Editing an antibody Fv against a DUF1330 domain-containing protein

The starting design was an antibody Fv set against a mostly helical face of a DUF1330 domain-containing protein from Pseudomonadota.

Target sequence: MSKQKGYIYAELVVNDSAYFFNEYMPRVRPVLEQYDAKFLIGQDDPQVIEGGRDVKRVVFIEFDSPERAREFYYSKDYQDVIQYRFDSASAHLYLLDGIET

Starting design: VH: DVQLQESGPSLVKPSQTLSLTCSVTGDSIDNGLWSWIRKFPGNRLEYMGYVNHIGYTSYNPSLKSRISITRDTSKNQYYLDLNSVTTEDTATYYCANNPRGYWGQGTLVTVSA VL: DIVLTQSPATLSVTPGNSVSLSCRASQSVSTLLHWYQQKSHESPRLLIKAASSRMSGIPSRFSGSGSGTDFTLSINSVETEDFGMYFCQQSPDTVRTFGGGTKLEIK

Predicted complex (target, then binder):
Amino acid sequence: MSKQKGYIYAELVVNDSAYFFNEYMPRVRPVLEQYDAKFLIGQDDPQVIEGGRDVKRVVFIEFDSPERAREFYYSKDYQDVIQYRFDSASAHLYLLDGIET
Amino acid sequence: DVQLQESGPSLVKPSQTLSLTCSVTGDSIDNGLWSWIRKFPGNRLEYMGYVNHIGYTSYNPSLKSRISITRDTSKNQYYLDLNSVTTEDTATYYCANNPRGYWGQGTLVTVSA
Amino acid sequence: DIVLTQSPATLSVTPGNSVSLSCRASQSVSTLLHWYQQKSHESPRLLIKAASSRMSGIPSRFSGSGSGTDFTLSINSVETEDFGMYFCQQSPDTVRTFGGGTKLEIK
């Protein structure tokens, strides 16, 4: 089986959609590509099945390893562009270790 | 609510280091971007640089050899050190938080013999 | 560095009239151009984010427009509380820069 995957999971509130999608996303996309990241989910208004938590947008990104996901997040290249996310959205963001398969 | 307050000397001699503290309440400096900005006599503003939530810094190239921005998360404070000051560094210094647009009140620092 | 040129340097207006302030960038900043107001003895206040997004609590008489290199702040029906300095600021470059400012004063 393949090596253990790493993930970024985030719940976002996009306060300024034009800024987020026109300024942040185009800048972070090349950095994600540099780290061979797979953008698995980017969904607005997910269907709430249980609980009362108001979730506006969910992001789920896969990396080849948990170490690779951490390398992306703490990289100079990502940290140089993170300001555009802070300017346009709030987040609860998690680095996760996948289950080995 | 987020509040920022600058503190430090109001008078610094040429060739010395200007050192300022920004004390932050209402939010952790482990979140967002924490900036220093100065206003010169004549109303010109200059963005000096920032430190982010994990300690990464970005500086104005015109100041790069002289500036250092650091932080102490246990005190929820961040700092400006500007080396080798001249009278041209006389300005009101502000600390500020991106992206919320919060600013401190500003502190006037005069560089004079 | 991206140079922001604000014009006019001074704008005299009678309260009740409308004005437009210009900010021109030396190269494209996309929509990442922000407008601040600074009154005497106060800290700057962010009015408009990303060219056109008015911040909470800012009166509707303030509006922003533009993209790329040419940006405008409009104040419809200027009130006496609006007099002061207005600055534009860009953020796409890691070296963020401000314009030289426009002073809005009573005519």

Numbering runs sequentially along each chain rather than by an antibody scheme. The heavy chain covered target Tyr73, Tyr74, Lys76, Gln79, Asp80, Gln83, Phe86 and Asp87. The light chain shared target Gln83 and Asp87 and extended across Asp16, Tyr19, Glu23 and Tyr84. All structures and binding outcomes here were predicted, not measured.

Variant 1. Heavy-chain Ser58→Lys with light-chain Lys49→Arg was predicted to enhance affinity over the starting design. Ser58 had lacked a steady partner, whereas lysine formed a salt bridge with target Asp80, despite lying near target Lys76. Arg49, a framework residue, kept the hydrogen bond to the target Asp87 backbone and added a salt bridge with target Asp16. Either charge pair may have helped, and this variant became the baseline.

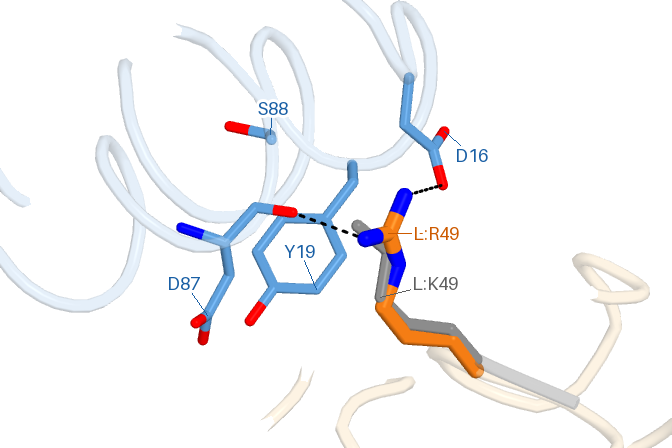
Light-chain Lys49→Arg, with the old side chain gray, the new one orange, and target Asp16, Tyr19, Asp87 and Ser88 blue. These views use one predicted model apiece and draw its polar contacts as dashes; a bond that most other predictions lack is treated as absent in the text.

Variant 2. For heavy-chain Pro99→Glu with light-chain Ser30→Gln, the computed verdict was strongly detrimental. Pro99 had rested against target Asp87, and Ser30 had hydrogen-bonded to target Glu23. The variant could not be placed reliably, so repulsion between the new glutamate and Asp87 was only a plausible explanation. Neither edit was kept.

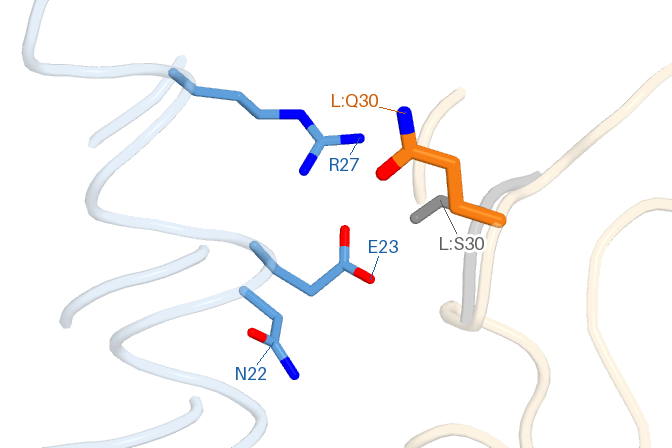
Light-chain Ser30→Gln, laid onto the earlier pose beside target Asn22, Glu23 and Arg27.

Variant 3. The call for heavy-chain Ile54→Asn and Pro99→Arg was that predicted binding fell sharply. Ile54 had lain against target Tyr74 and Gln79, and Pro99 against target Asp87. No dependable pose emerged. Asparagine may have given up nonpolar contact, while arginine, despite a charge suited to Asp87, lacked proline's backbone restraint. The baseline stood.

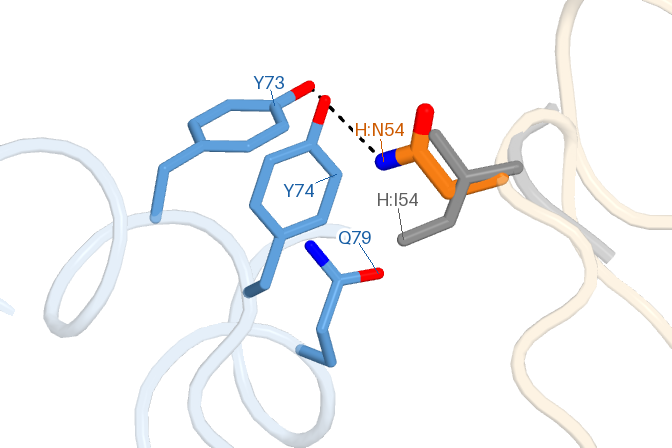
Heavy-chain Ile54→Asn beside target Tyr73, Tyr74 and Gln79.

Variant 4. Following heavy-chain His53→Ser and Ile54→Thr and light-chain Ser53→Arg and Pro92→Leu, the Fv was expected to bind far less tightly. The original heavy-chain pair had engaged target Tyr73, Tyr74, Gln79 and Phe86, and the light-chain pair had hydrogen-bonded to target Asp16 and Tyr84. Smaller heavy-chain residues perhaps covered the aromatic rings poorly, but no trustworthy complex showed this. All four edits were dropped.

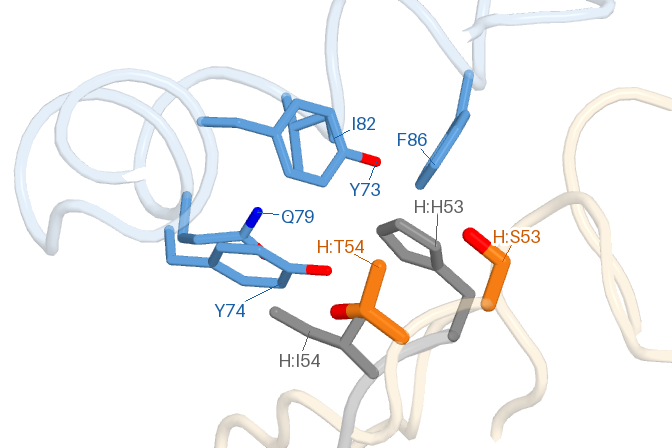
Heavy-chain Ile54→Thr and His53→Ser near target Tyr73, Tyr74, Gln79 and Phe86.

Variant 5. In essence, heavy-chain Gly32→Asn and Leu33→Gln pushed predicted binding upward. Glycine had only grazed target Phe86, whereas asparagine supplied a side chain to lie against it. Position 33 exchanged packing against target Gln83 and Phe86 for a hydrogen bond to Gln83, a natural pairing of two amides. Both edits entered the baseline, their separate contributions unknown.

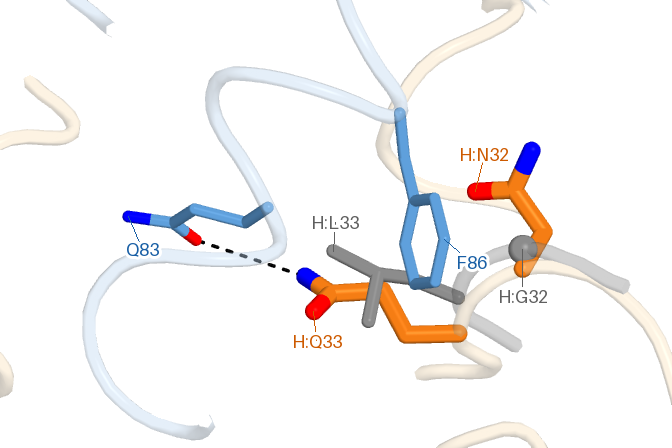
Heavy-chain Leu33→Gln and Gly32→Asn beside target Gln83 and Phe86.

Variant 6. Heavy-chain Tyr50→Phe and light-chain Ser30→Tyr and Ala50→Ile, built onto the baseline, gave a weaker predicted binder. The pose shifted, and Phe50 brushed target Gln83 instead of Gln79. Tyr30 kept the hydrogen bond to target Glu23 and added packing there and at Ala18 and Tyr19, while Ile50 met target Asn15 instead of Tyr19. Losses elsewhere, including heavy-chain Asn32 against target Phe86, may have outweighed the gains. The variant was set aside.

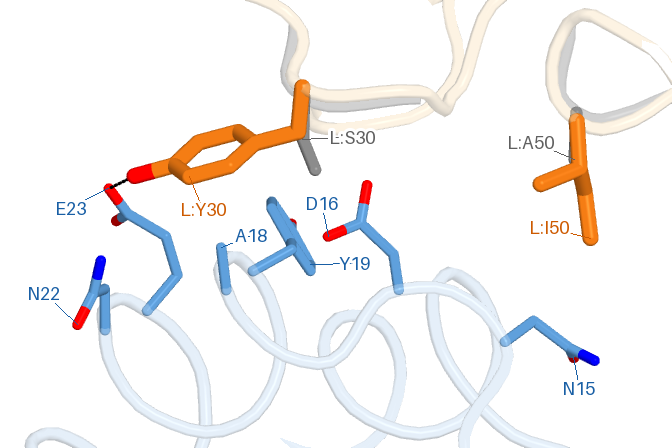
Light-chain Ser30→Tyr and Ala50→Ile near target Asn15, Ala18, Tyr19 and Glu23, with the old binder laid onto the new pose.

Variant 7. Heavy-chain Lys58→His with light-chain Arg49→Phe was predicted to reduce affinity greatly relative to the baseline. The old residues had formed salt bridges with target Asp80 and Asp16, respectively. Phenylalanine is uncharged and histidine mostly so, making lost charge pairing a likely cause, although the new pose was unresolved. Lysine and arginine stayed.

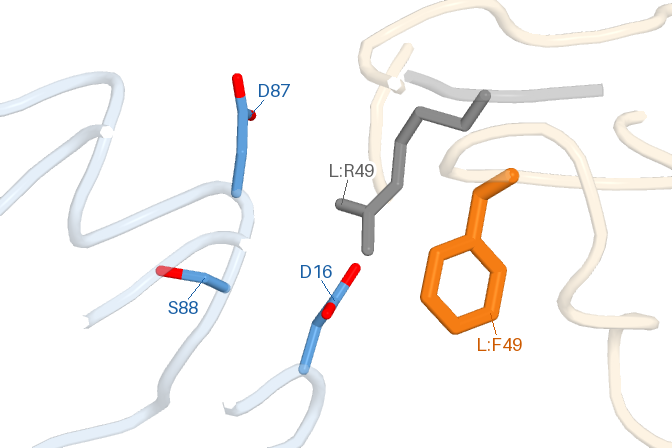
Light-chain Arg49→Phe beside target Asp16, Asp87 and Ser88.

Variant 8. For light-chain Thr31→Ser and Asp93→Glu, the computed effect was inconsequential. The hydrogen bond from position 31 to target Glu23 faded to a glancing contact, and neither acid at position 93 had a steady partner. That hydrogen bond therefore seemed dispensable. The baseline was unchanged.

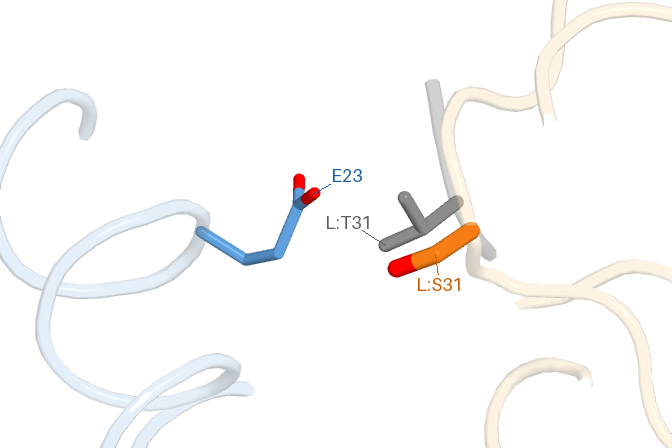
Light-chain Thr31→Ser beside target Glu23.

Variant 9. The call for heavy-chain His53→Asn with light-chain Thr31→Ser and Asp93→Glu was that predicted binding rose. Asn53 retained the hydrogen bond to target Tyr73 but gave up packing against target Phe86, and the light-chain Pro92 backbone gained a hydrogen bond to target Tyr84. The light-chain edits behaved as in variant 8, which pointed to His53→Asn as the helpful change, perhaps because the smaller amide fitted more easily. All three were carried forward.

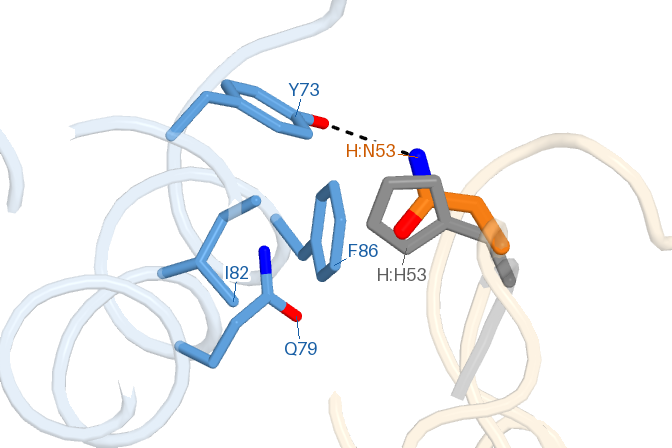
Heavy-chain His53→Asn among target Tyr73, Gln79, Ile82 and Phe86.

Variant 10. Following heavy-chain Tyr56→Leu and light-chain Leu32→Lys, much looser binding was expected. Tyr56 had leaned on target Gln79 and hydrogen-bonded to Asp80, a bond leucine's side chain cannot make. Leu32 had nestled among target Tyr19, Glu23 and Tyr84, where burying lysine's charge might cost more than the nearby acid repaid. No reliable arrangement was found, and both edits were discarded.

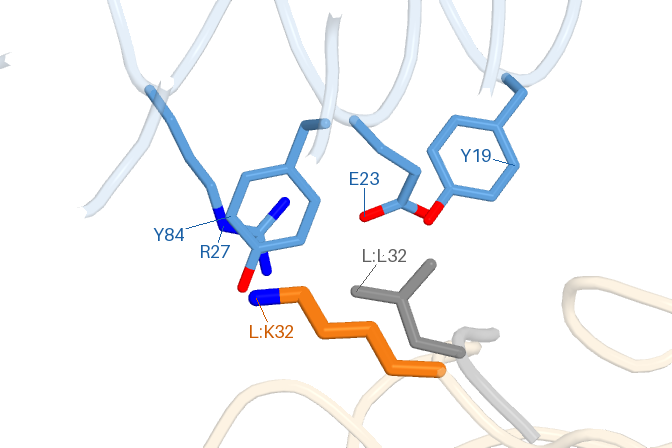
Light-chain Leu32→Lys, laid onto the earlier pose among target Tyr19, Glu23, Arg27 and Tyr84.

Variant 11. Together, heavy-chain Asp30→Thr and light-chain Val95→Ile and Arg96→Ser pushed predicted binding steeply downward. Positions 30 and 95 had no steady target contact before or after, while Ser96 lost arginine's hydrogen bond to target Gln83. Yet heavy-chain Gln33 gained a bond to that residue and heavy-chain Asn53 met target Phe86, so the contacts did not explain so large a fall. The baseline remained.

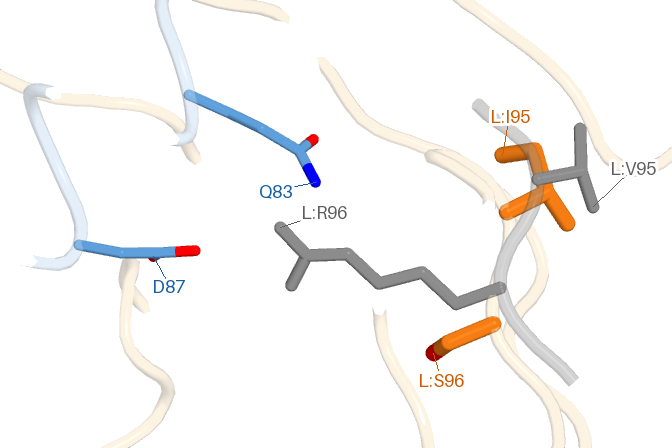
Light-chain Arg96→Ser and Val95→Ile with target Gln83 and Asp87.

Variant 12. The light-chain Ser31→Thr and Thr94→Leu variant, built from the baseline, was modelled as much the weaker binder. In a shifted pose, position 31 skimmed target Ala18 and Asn22 instead of Glu23, and the previously unengaged position 94 grazed target Gln83 and Asp87. Hydrogen bonds from light-chain Ser30 to target Glu23 and light-chain Pro92 to target Tyr84 disappeared. Since Thr31 had been tolerated earlier, leucine was the likelier cause. Neither edit was retained.

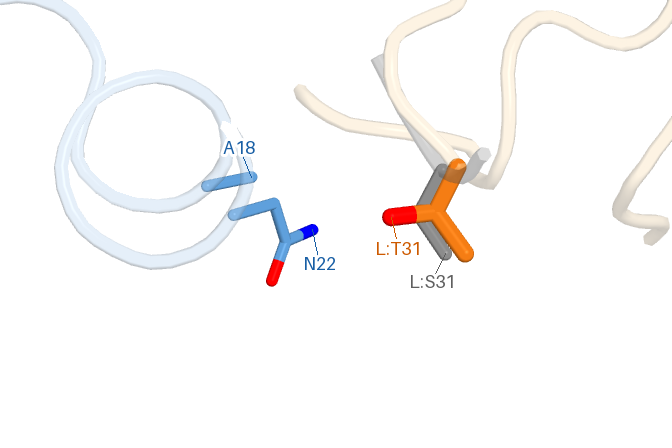
Light-chain Ser31→Thr near target Ala18 and Asn22, with the old binder laid onto the new pose.

Variant 13. Heavy-chain Asp30→Thr and Asn98→Leu with light-chain Val95→Ile and Arg96→Ser were predicted to enhance affinity over the baseline. None of the new residues steadily touched the target. Target Gln83 lost its bond to Arg96 but gained hydrogen bonds from heavy-chain Gln33 and light-chain Ser91, while heavy-chain Lys58 and Pro99 released target Asp80 and Asp87, respectively. Only Asn98→Leu distinguished this design from variant 11, so it made the difference in this setting, possibly by reshaping CDR-H3 or its packing within the Fv. All four edits joined the baseline.

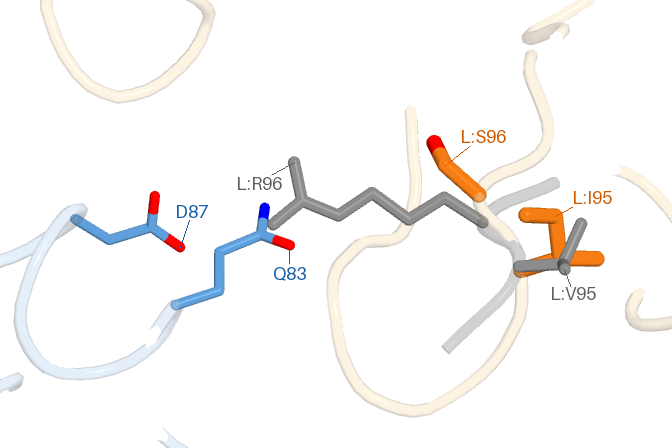
Light-chain Arg96→Ser and Val95→Ile shown alongside target Gln83 and Asp87.

Variant 14. For heavy-chain Ile54→Leu and Pro99→Phe with light-chain Leu32→Phe and Glu93→Asp, the computed verdict was severely detrimental. Ile54, Pro99 and Leu32 had each adjoined aromatic target residues, and Glu93 had by now formed a salt bridge with target Arg27. Altered branching, bulkier rings or a shorter acid could each have spoiled the fit, but no credible pose distinguished them. The edits were abandoned.

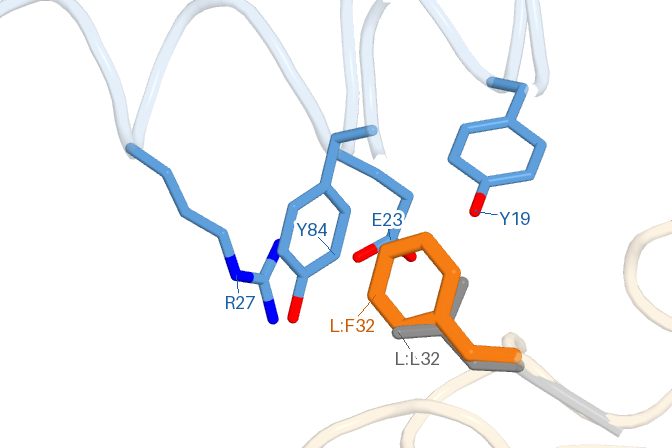
Light-chain Leu32→Phe, laid onto the earlier pose among target Tyr19, Glu23, Arg27 and Tyr84.

Variant 15. The call for light-chain Ser30→Asp and Pro92→Ser was that predicted binding went down. Where serine had brushed target Glu23, Asp30 pressed a like charge against it. Ser92 made a backbone hydrogen bond to target Tyr84 in place of proline's packing against Gln83 and Tyr84. Repulsion and lost packing probably outweighed gains such as the restored salt bridge between heavy-chain Lys58 and target Asp80. The baseline held.

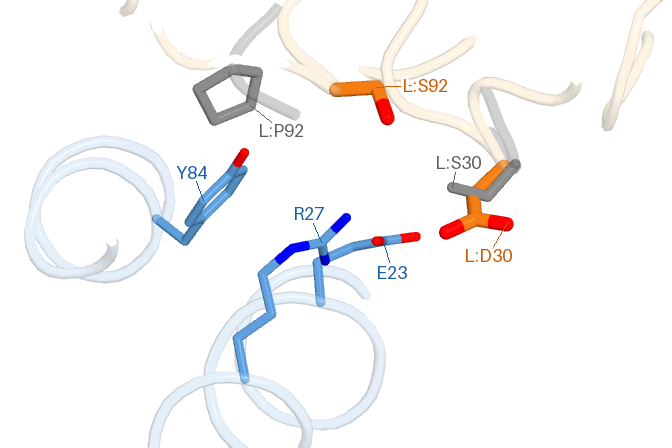
Light-chain Pro92→Ser and Ser30→Asp near target Glu23, Arg27 and Tyr84, with the old binder laid onto the new pose.

Variant 16. Following heavy-chain Tyr56→Phe and light-chain Ser31→Val, Ser53→Thr and Pro92→Leu, the Fv was expected to bind far less tightly. Phenylalanine lacked the hydroxyl suited to target Asp80. The larger light-chain residues may have crowded their predecessors' sites at target Glu23, Asp16 and Tyr84, respectively. The pose was too uncertain to check either idea, and nothing was carried forward.

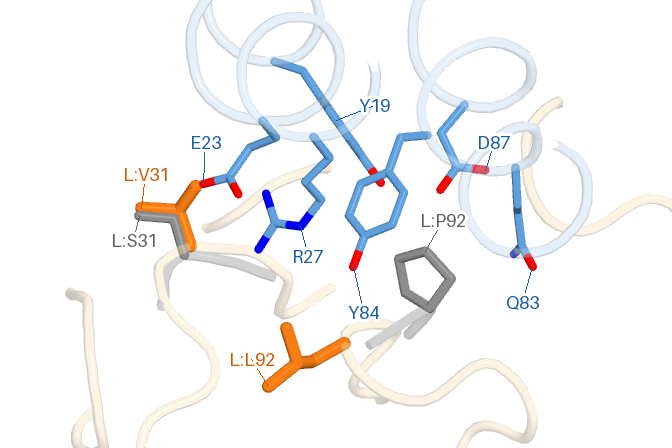
Light-chain Pro92→Leu and Ser31→Val, laid onto the earlier pose near target Tyr19, Glu23, Gln83 and Tyr84.

Variant 17. In sum, heavy-chain Gln33→Glu and Pro99→Gly with light-chain Ser30→Thr and Arg49→Leu drove predicted binding far downward. Gln33 had bonded to target Gln83, Pro99 had met target Phe86, Ser30 had grazed target Glu23, and Arg49 had bonded to the target Asp87 backbone. No convincing pose remained. A more negative binder facing an acidic surface, or a looser CDR-H3, might have been responsible. The edits were rejected.

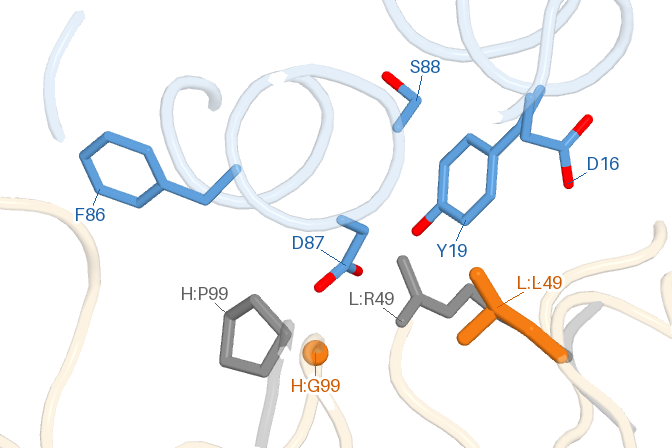
Light-chain Arg49→Leu and heavy-chain Pro99→Gly, laid onto the earlier pose near target Asp16, Tyr19, Phe86 and Asp87.

The best design overall was variant 13, which inherited the edits of variants 1, 5 and 9 and was predicted to bind far better than the start.

Final design: VH: DVQLQESGPSLVKPSQTLSLTCSVTGDSITNNQWSWIRKFPGNRLEYMGYVNNIGYTKYNPSLKSRISITRDTSKNQYYLDLNSVTTEDTATYYCANLPRGYWGQGTLVTVSA VL: DIVLTQSPATLSVTPGNSVSLSCRASQSVSSLLHWYQQKSHESPRLLIRAASSRMSGIPSRFSGSGSGTDFTLSINSVETEDFGMYFCQQSPETISTFGGGTKLEIK

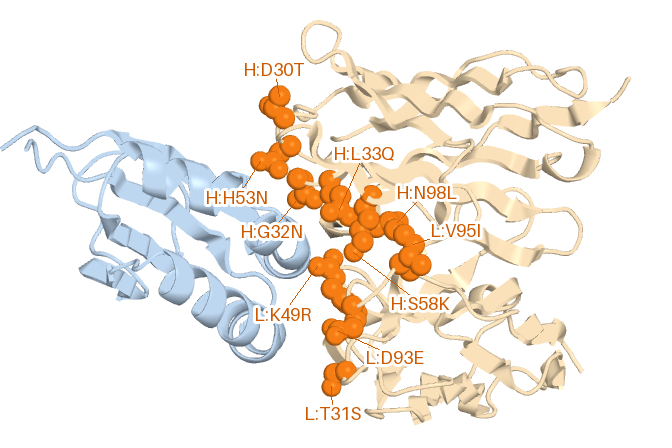
The whole final complex, with the target pale blue, the binder pale orange and side chains that differ from the start as orange spheres.

The final interface was modelled with confidence, and the predictions favored closely fitted nonpolar side chains against the target's aromatic residues. Heavy-chain Ile54 met target Tyr73 and Tyr74, heavy-chain Pro99 met target Phe86, light-chain Leu32 and Ala50 met target Tyr19, and light-chain Pro92 met target Tyr84. Around these, they favored neutral polar groups: heavy-chain Asn32 against target Phe86, and hydrogen bonds from heavy-chain Gln33, Asn52, Asn53 and Tyr56 to target Gln83, Gln79, Tyr73 and Asp80, respectively. Light-chain Arg49 suited the target Asp87 backbone, light-chain Glu93 paired with target Arg27, and heavy-chain Leu98 appeared to help indirectly.

The predictions disfavored an acid beside target Glu23, a nonpolar residue at light-chain position 49, and replacement of heavy-chain Ile54, Tyr56 or Pro99 or light-chain Ser30, Leu32 or Pro92. Those edits always came with others, so each warning rested on combinations rather than on a single residue.